Designing a nanobody against Rhodopirellula thioredoxin

The target is thioredoxin from Rhodopirellula: MEEDKPLMVVVGAPWCPACETLKKTTIANMQNSGELDGVSVALVDRDAEPELAKTLMENEKMIPQIILYSKTEDGRWSRRKLTGYQPVQPVRSLIKRVTATLGRG

The starting nanobody, numbered sequentially along its chain: QVQLQESGGGLVQAGDSLRLSCAASGRTSSIILIGWFRQAPGKEREFVAGILWIGGSTHYADFVKGRFTISRDNVKNTVYLQMNSLKPEDTAVYYCAAVALRPGGKLERLIYYWGQGTQVTVSS

Backbone model:
């Protein structure tokens, strides 16, 4: 992962139908279309990685979660999150907010 | 590949403090989280504390909350565990672990790297 590249973490579980649908439709479609080429994407299984998942999820326990980390111009990381199943449009908008926040100039 | 080296362990008395260090090298840009685990003789390894490499969010096991603080020096790629008010039951080998993105493929997968461990012994 490049240090300035945004990181999208998808937290879910294999027994979670909404999580599997998110991975197999929304995430897969965006991956195939190239929309995620500028973003590092990691899939986290809450049960296989419980301590990582707890750190990422903070106080929210609902899955799936899509958590997007990006580095702002001042060197700090911002965190934005979507909870529950998401179609492409909200995820696309989340990515655009992060790239727009980094600015074009 | 990520390599981790722990340091700072030792023998202390109950109530003392210790600061453990975990220096990361290699593909450190792939690290998502560094955490500390501990293992006492005859017991299973258990989570102590973790810090996200990105963003700095922390998580602590309930049994050590309030006594231990995890932190990171972004320049040195080093994570610290400040251990205060140590008790004999804190005696264990403390391991640093990194969760990192495996490069390649369409979706990145996670892998774990472990240090060799550093002994902490707390006498009463």
């Amino acid at each position: 992962m490049e240090e300035d590249k945004p990181l999208m973490v998808v937290v879910g579980a294999p027994w979670c139908p909404a999580c599997e649908t998110l991975k197999k439709t929304t995430i897969a479609n965006m991956q195939n279309s190239g929309e995620l080429d500028g973003v590092s994407v990691a899939l986290v299984d809450r049960d296989a990685e419980p301590e990582l998942a707890k750190t990422l999820m903070e106080n929210e326990k609902m899955i799936p979660q899509i958590i997007l980390y990006s580095k702002t111009e001042d060197g700090r990381w911002s965190r934005r999150k979507l909870t529950g199943y998401q179609p492409v449009q909200p995820v696309r908008s989340l990515i655009k907010r992060v790239t727009a926040t980094l600015g074009r100039g | 590949q990520v390599q981790l080296q722990e340091s700072g362990g030792g023998l202390v008395q109950a109530g003392d403090s210790l600061r453990l260090s975990c220096a990361a090298s290699g593909r450190t840009s792939s690290i998502i989280l560094i955490g500390w685990f501990r293992q006492a003789p005859g017991k299973e390894r258990e989570f102590v504390a973790g810090i996200l490499w990105i963003g700095g969010s922390t998580h602590y096991a309930d049994f050590v909350k309030g006594r231990f603080t995890i932190s990171r020096d972004n320049v040195k790629n080093t994570v610290y565990l400040q251990m205060n008010s140590l008790k004999p039951e804190d005696t264990a080998v403390y391991y640093c672990a990194a969760v990192a993105l495996r490069p390649g493929g369409k979706l990145e997968r996670l892998i774990y790297y472990w240090g060799q461990g550093t002994q902490v012994t707390v006498s009463s």

Every structure and outcome here comes from computation, and no affinity has been measured.

1. What does K106T, in the binder's CDR3, do to the starting design? Predicted affinity stays about the same. Lys106 lies against the target's helical Gln31 and shares a backbone hydrogen bond with it, whereas threonine only grazes Gln31 and Val41. Those lysine contacts seem dispensable, and the starting design remains the incumbent, the best so far.

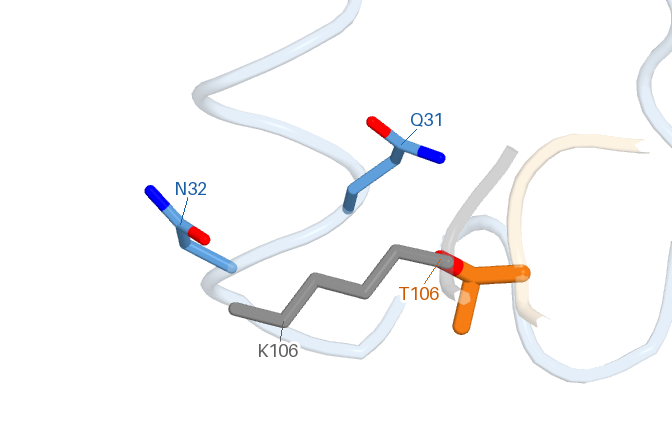
K106T beside the target's Gln31 and Asn32, with the old side chain in gray, the new one in orange and target residues in blue. Only one of the repeated predictions is pictured each time, with dashes for its possible hydrogen bonds; some don't hold up in repeat predictions, and the text doesn't count them.

2. How does H59F, in CDR2, fare? It is expected to hurt badly and is set aside. The binder's His59 hydrogen-bonds to the target's Glu51 and rests on Lys54 and Thr55 of the same helix. With phenylalanine, no reliable bound structure emerges. The new ring is larger and cannot hydrogen-bond, which probably suits this polar surface poorly.

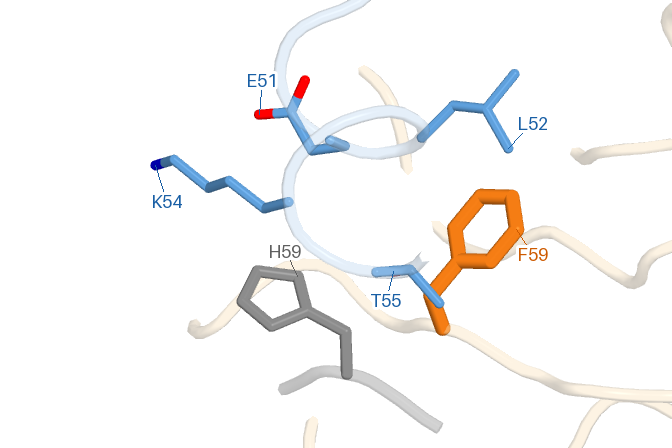
H59F with the target's Glu51, Leu52, Lys54 and Thr55.

3. What happens with S30Y+S57H+H59A, spanning CDR1 and CDR2? Predicted affinity decreases, and the incumbent stays. The binder's Tyr30 makes fuller contact with the target's Met1 than serine did, and His57 keeps the hydrogen bond to the target's Glu58 while also leaning on it. Ala59 still touches the target's Lys54 and Thr55 but loses the bond to Glu51, which now meets the binder's Phe37. That lost bond is a plausible cost, though this variant cannot separate the three changes.

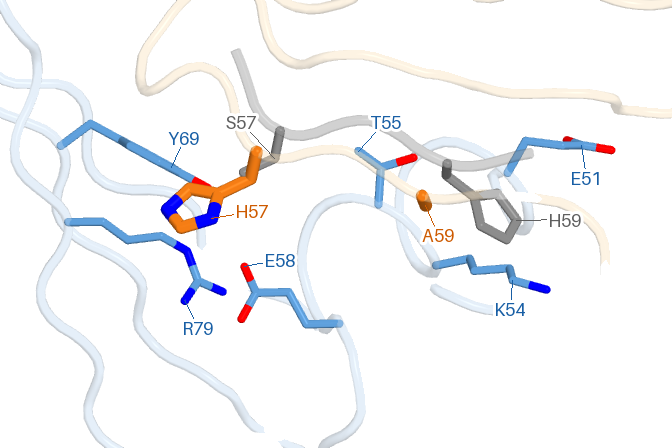
H59A and S57H near the target's Glu51, Lys54, Thr55, Glu58, Tyr69 and Arg79.

4. Does L52V+L101M+K106Y, in CDR2 and CDR3, improve on the incumbent? No, the combination is expected to hurt and is dropped. Shortened to valine, binder residue 52 keeps the target's Thr55 but trades Leu56 for Tyr69. The binder's Met101 shifts from the target's Met1 to the strand residues Leu7, Ser40 and Ala42, while Tyr106 gives up Gln31 and only brushes Val41. Since K106T weakened the Gln31 contact at no apparent cost, that loss alone is an unlikely explanation.

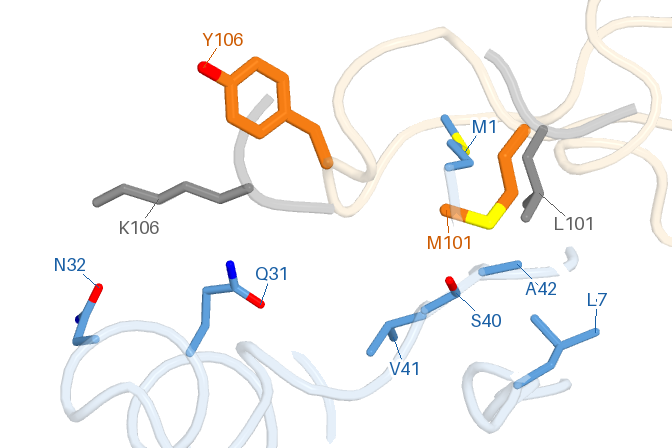
K106Y and L101M with the target's Met1, Leu7, Gln31, Asn32, Ser40, Val41 and Ala42.

5. What follows from Y112F, which removes a hydroxyl in CDR3? Predicted affinity decreases sharply, so tyrosine stays. The binder's Tyr112 lies against Glu49, in a target loop, and hydrogen-bonds to it. The phenylalanine variant cannot be placed on the target with confidence. Because the ring is unchanged, the result suggests that this acidic spot needs a polar partner.

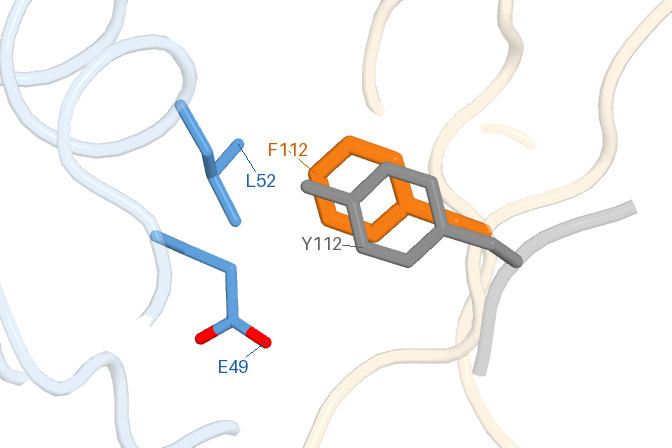
Y112F beside the target's Glu49 and Leu52.

6. Does S29L, in CDR1, make a difference? Hardly any is predicted, and the incumbent holds. The binder's Ser29 skims the target's Met1 and Glu3, and Leu29 forms a backbone-to-backbone hydrogen bond with Met1. Such a bond does not use the leucine side chain, and a contact with a probably mobile chain end may be worth little.

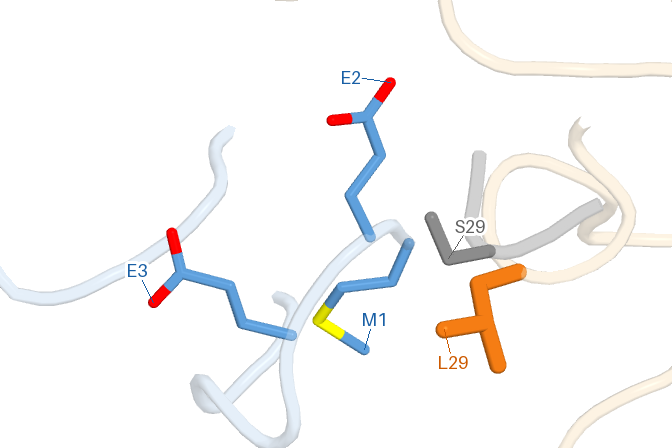
S29L near the target's Met1, Glu2 and Glu3.

7. What comes of I54E, in CDR2? It is expected to hurt greatly and is not kept. The binder's Ile54 nestles against the target's Met1 and the strand aromatics Tyr69 and Trp77, while the glutamate variant yields no trustworthy complex. A carboxylate pressed onto this largely nonpolar patch would have to shed water with little compensation, a likely source of the penalty.

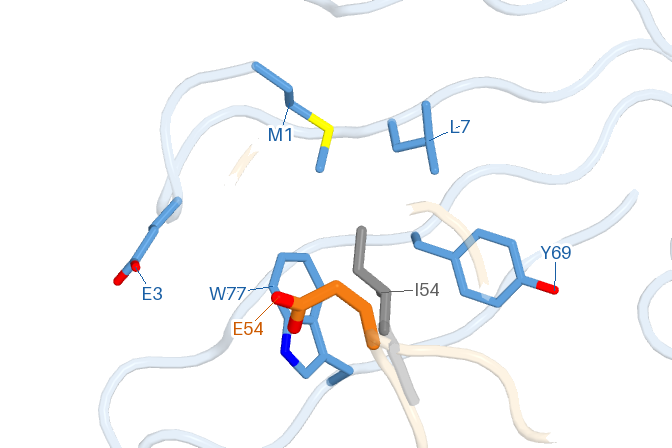
I54E, laid onto the earlier design's pose, with the target's Met1, Glu3, Leu7, Tyr69 and Trp77.

8. How does L107Y, in CDR3, compare? Predicted affinity increases, and this variant becomes the incumbent. The binder's leucine and tyrosine both sit on the target's Gln31, Val41 and Leu43, where a helix meets a strand. With the partners unchanged, the contacts alone do not explain the gain, though the broader ring may fill the space more completely.

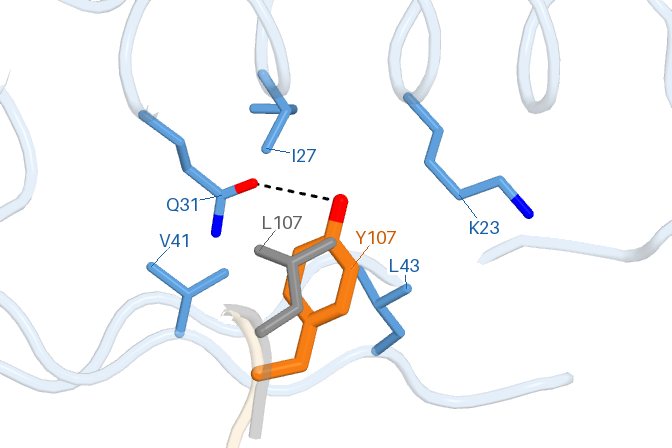
L107Y among the target's Lys23, Ile27, Gln31, Val41 and Leu43.

9. What does V99W, in CDR3, do to this incumbent? It leaves predicted affinity essentially level and is not carried forward. The binder's Val99 scarcely reaches the target's Leu52, whereas tryptophan rests on it and hydrogen-bonds to Glu49. The binder's Leu101 also picks up the target's Ala42. Why these additions bring no benefit is unclear, but a busier interface need not be a better one.

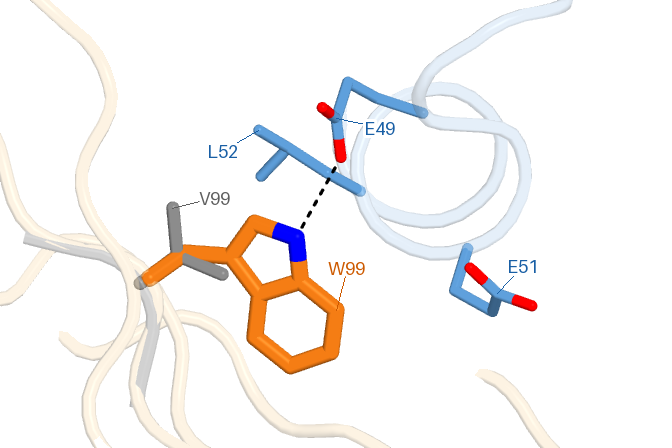
V99W with the target's Glu49, Glu51 and Leu52.

10. What is the effect of Y112R, in CDR3? This change is expected to help, and it joins L107Y in the incumbent. Where the binder's tyrosine hydrogen-bonded to the target's Glu49, arginine forms salt bridges with Glu49 and Glu51. Taken with Y112F, this suggests that the aromatic ring is optional and that what counts is a hydrogen-bond donor, preferably a positively charged one.

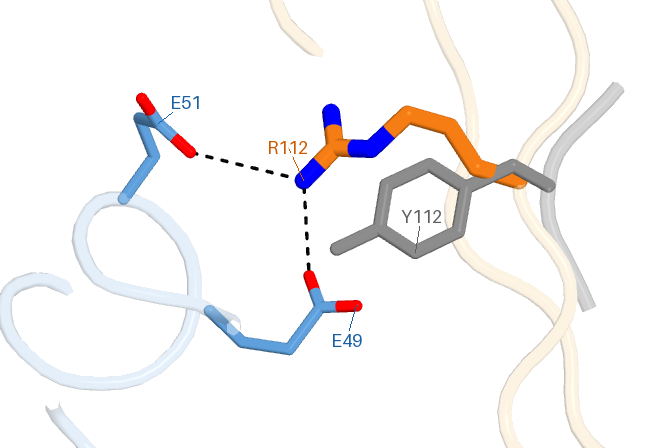
Y112R beside the target's Glu49 and Glu51.

11. Where does I54P+E108Y+L110P, across CDR2 and CDR3, lead? Predicted affinity increases, and all three changes enter the incumbent. The binder's Pro54 keeps isoleucine's nonpolar contact with the target's Tyr69 and Trp77. Like the glutamate before it, the binder's Tyr108 lies along the target's Ser40, Val41 and Ala42 and pairs its backbone with Val41. It loses a hydrogen bond to Ser40, but extends the backbone pairing to Leu43, rests on Met1 and bonds to that residue's backbone. The binder's Pro110 retains the target's Glu49 and releases Leu52, while Leu101 gains Ala42. Longer strand pairing and stiffer loops could both contribute, but no change can be credited alone.

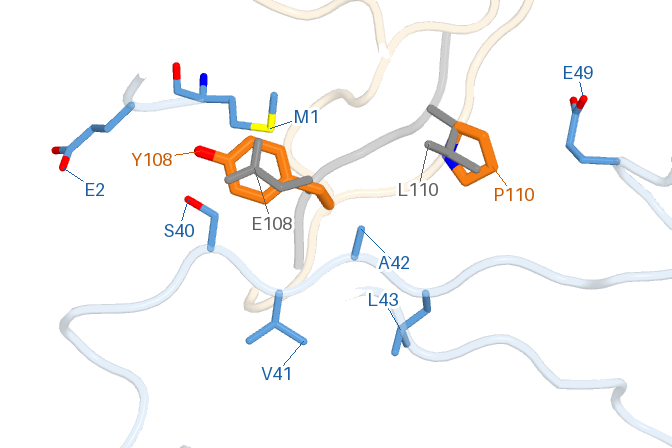
E108Y and L110P with the target's Met1, Glu2, Ser40, Val41, Ala42, Leu43 and Glu49.

12. Does reversing a CDR3 charge with R109E matter? The change is expected to be about neutral, so arginine stays. Either binder residue makes only glancing contact with the target's Leu43. This side chain probably faces mostly solvent, where either charge is comfortable.

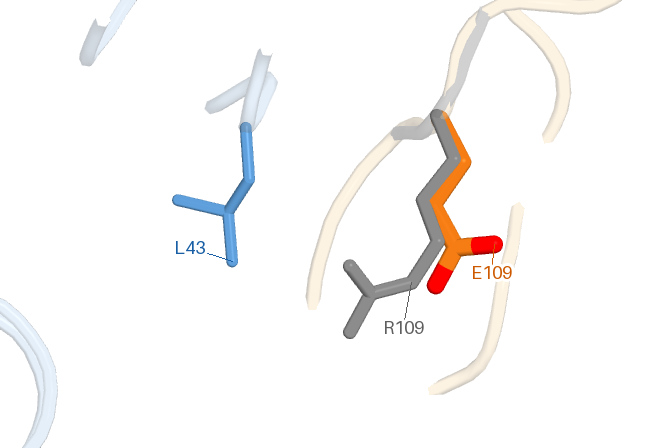
R109E near the target's Leu43.

13. What about S57G, in CDR2? Predicted affinity barely moves, and the incumbent is retained. The binder's Ser57 hydrogen-bonds to Glu58 in a target loop, while glycine loses that bond and just brushes Thr55. The binder's Leu52 also slips off the target's Tyr69. The serine's bond may be exposed enough for water to replace it cheaply.

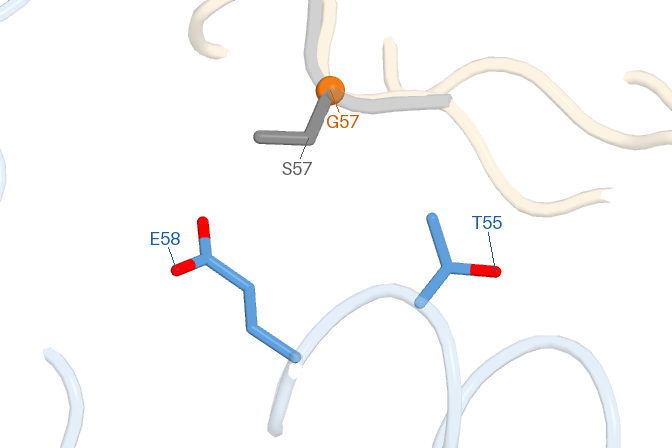
S57G beside the target's Thr55 and Glu58.

14. How does S29E, in CDR1, turn out? It is expected neither to help nor to hurt appreciably, and serine remains. In the incumbent, the binder's Ser29 touches the target's Glu3, whereas glutamate merely grazes Met1. With leucine also neutral here, the position appears to contribute little.

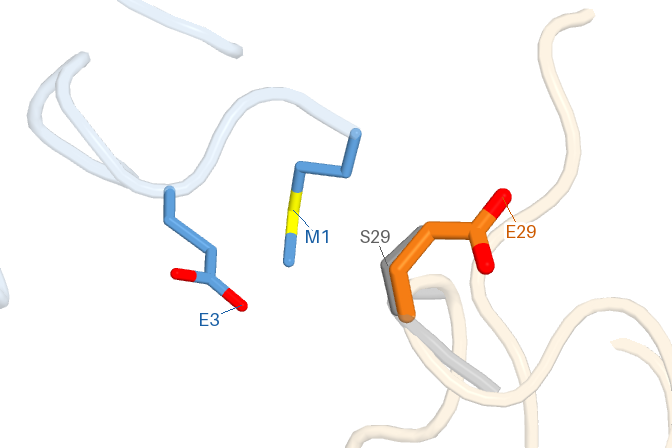
S29E with the target's Met1 and Glu3.

15. What does P54E, in CDR2, bring? A large decrease in predicted affinity follows, so proline stays. The binder's Pro54 lies on the target's Tyr69 and Trp77. Glutamate still touches Trp77 and even hydrogen-bonds to it, but loses Tyr69. As with I54E, the likely problem is a charge on a nonpolar surface, which the new bond apparently cannot offset.

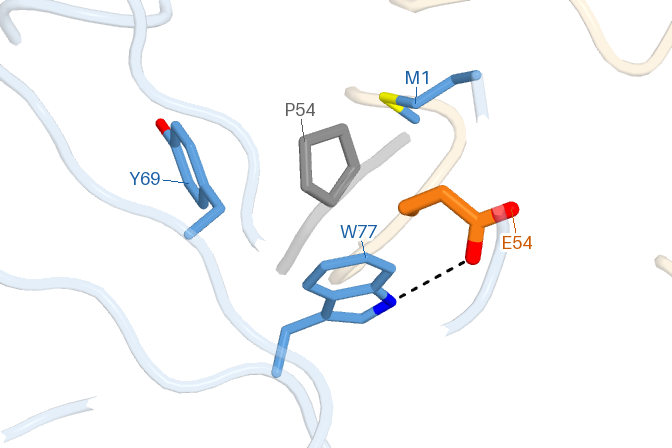
P54E near the target's Met1, Tyr69 and Trp77.

16. What results from I32L+V99W+R109E, in CDR1 and CDR3? Predicted affinity is about unchanged, and none of the changes is adopted. The binder's Leu32 meets the target's Leu52 as isoleucine did, and Glu109 stays at the fringe of the target's Leu43. The binder's Trp99 hydrogen-bonds to the target's Glu49 and covers Glu49, Glu51 and Leu52, while Pro110 moves from Glu49 to Val44 and Leu52. The result agrees with the neutral outcomes of V99W and R109E alone.

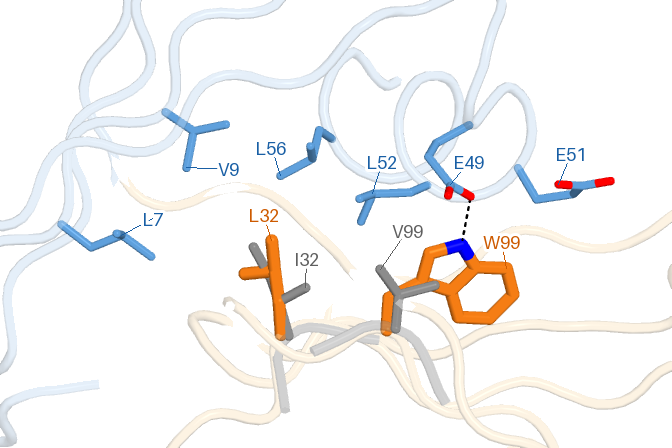
V99W and I32L with the target's Leu7, Val9, Glu49, Glu51, Leu52 and Leu56.

The best design overall is variant 11, which carries I54P+L107Y+E108Y+L110P+Y112R. Its complex is modelled with confidence, and its predicted affinity is far above that of the starting design.

Its sequence is: QVQLQESGGGLVQAGDSLRLSCAASGRTSSIILIGWFRQAPGKEREFVAGILWPGGSTHYADFVKGRFTISRDNVKNTVYLQMNSLKPEDTAVYYCAAVALRPGGKYYRPIRYWGQGTQVTVSS

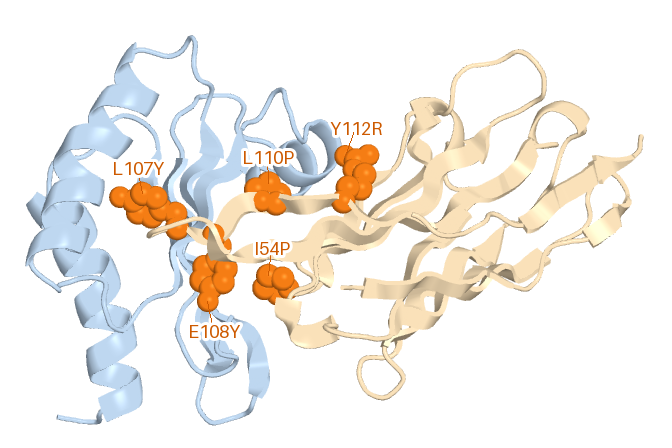
The whole final complex, with the target in pale blue, the binder in pale orange and side chains that differ from the start as orange spheres.

What does this target want from a binder? At its acidic Glu49 and Glu51, the predictions favor a hydrogen-bond donor at binder position 112, with arginine ahead of tyrosine. At its aromatic Tyr69 and Trp77, they favor a nonpolar residue at binder position 54, such as isoleucine or proline. Along its strand from Ser40 to Leu43, they favor tyrosine at binder position 107, which in the final model also reaches the target's Ile27. The binder's Tyr108 pairs with that strand's backbone, though it was tested only alongside the two prolines.

The target's helix from Glu51 to Leu56 is covered by the binder's Ile32, Leu33, Phe37, Phe47, Leu52 and His59, a mostly nonpolar set in which only some positions were varied. The predictions favor keeping His59, since both variants that replace it do worse. Its hydrogen bond to the target's Glu51 is absent from the final model, however, so its size and fit may matter as well.

The clearest things to avoid, by these predictions, are glutamate at binder position 54 and phenylalanine at 59 or 112. Binder positions 29, 57, 99, 106 and 109 accept the single changes tried with little predicted effect. The modelled gains favor matching each side chain to the patch it faces over simply adding contacts.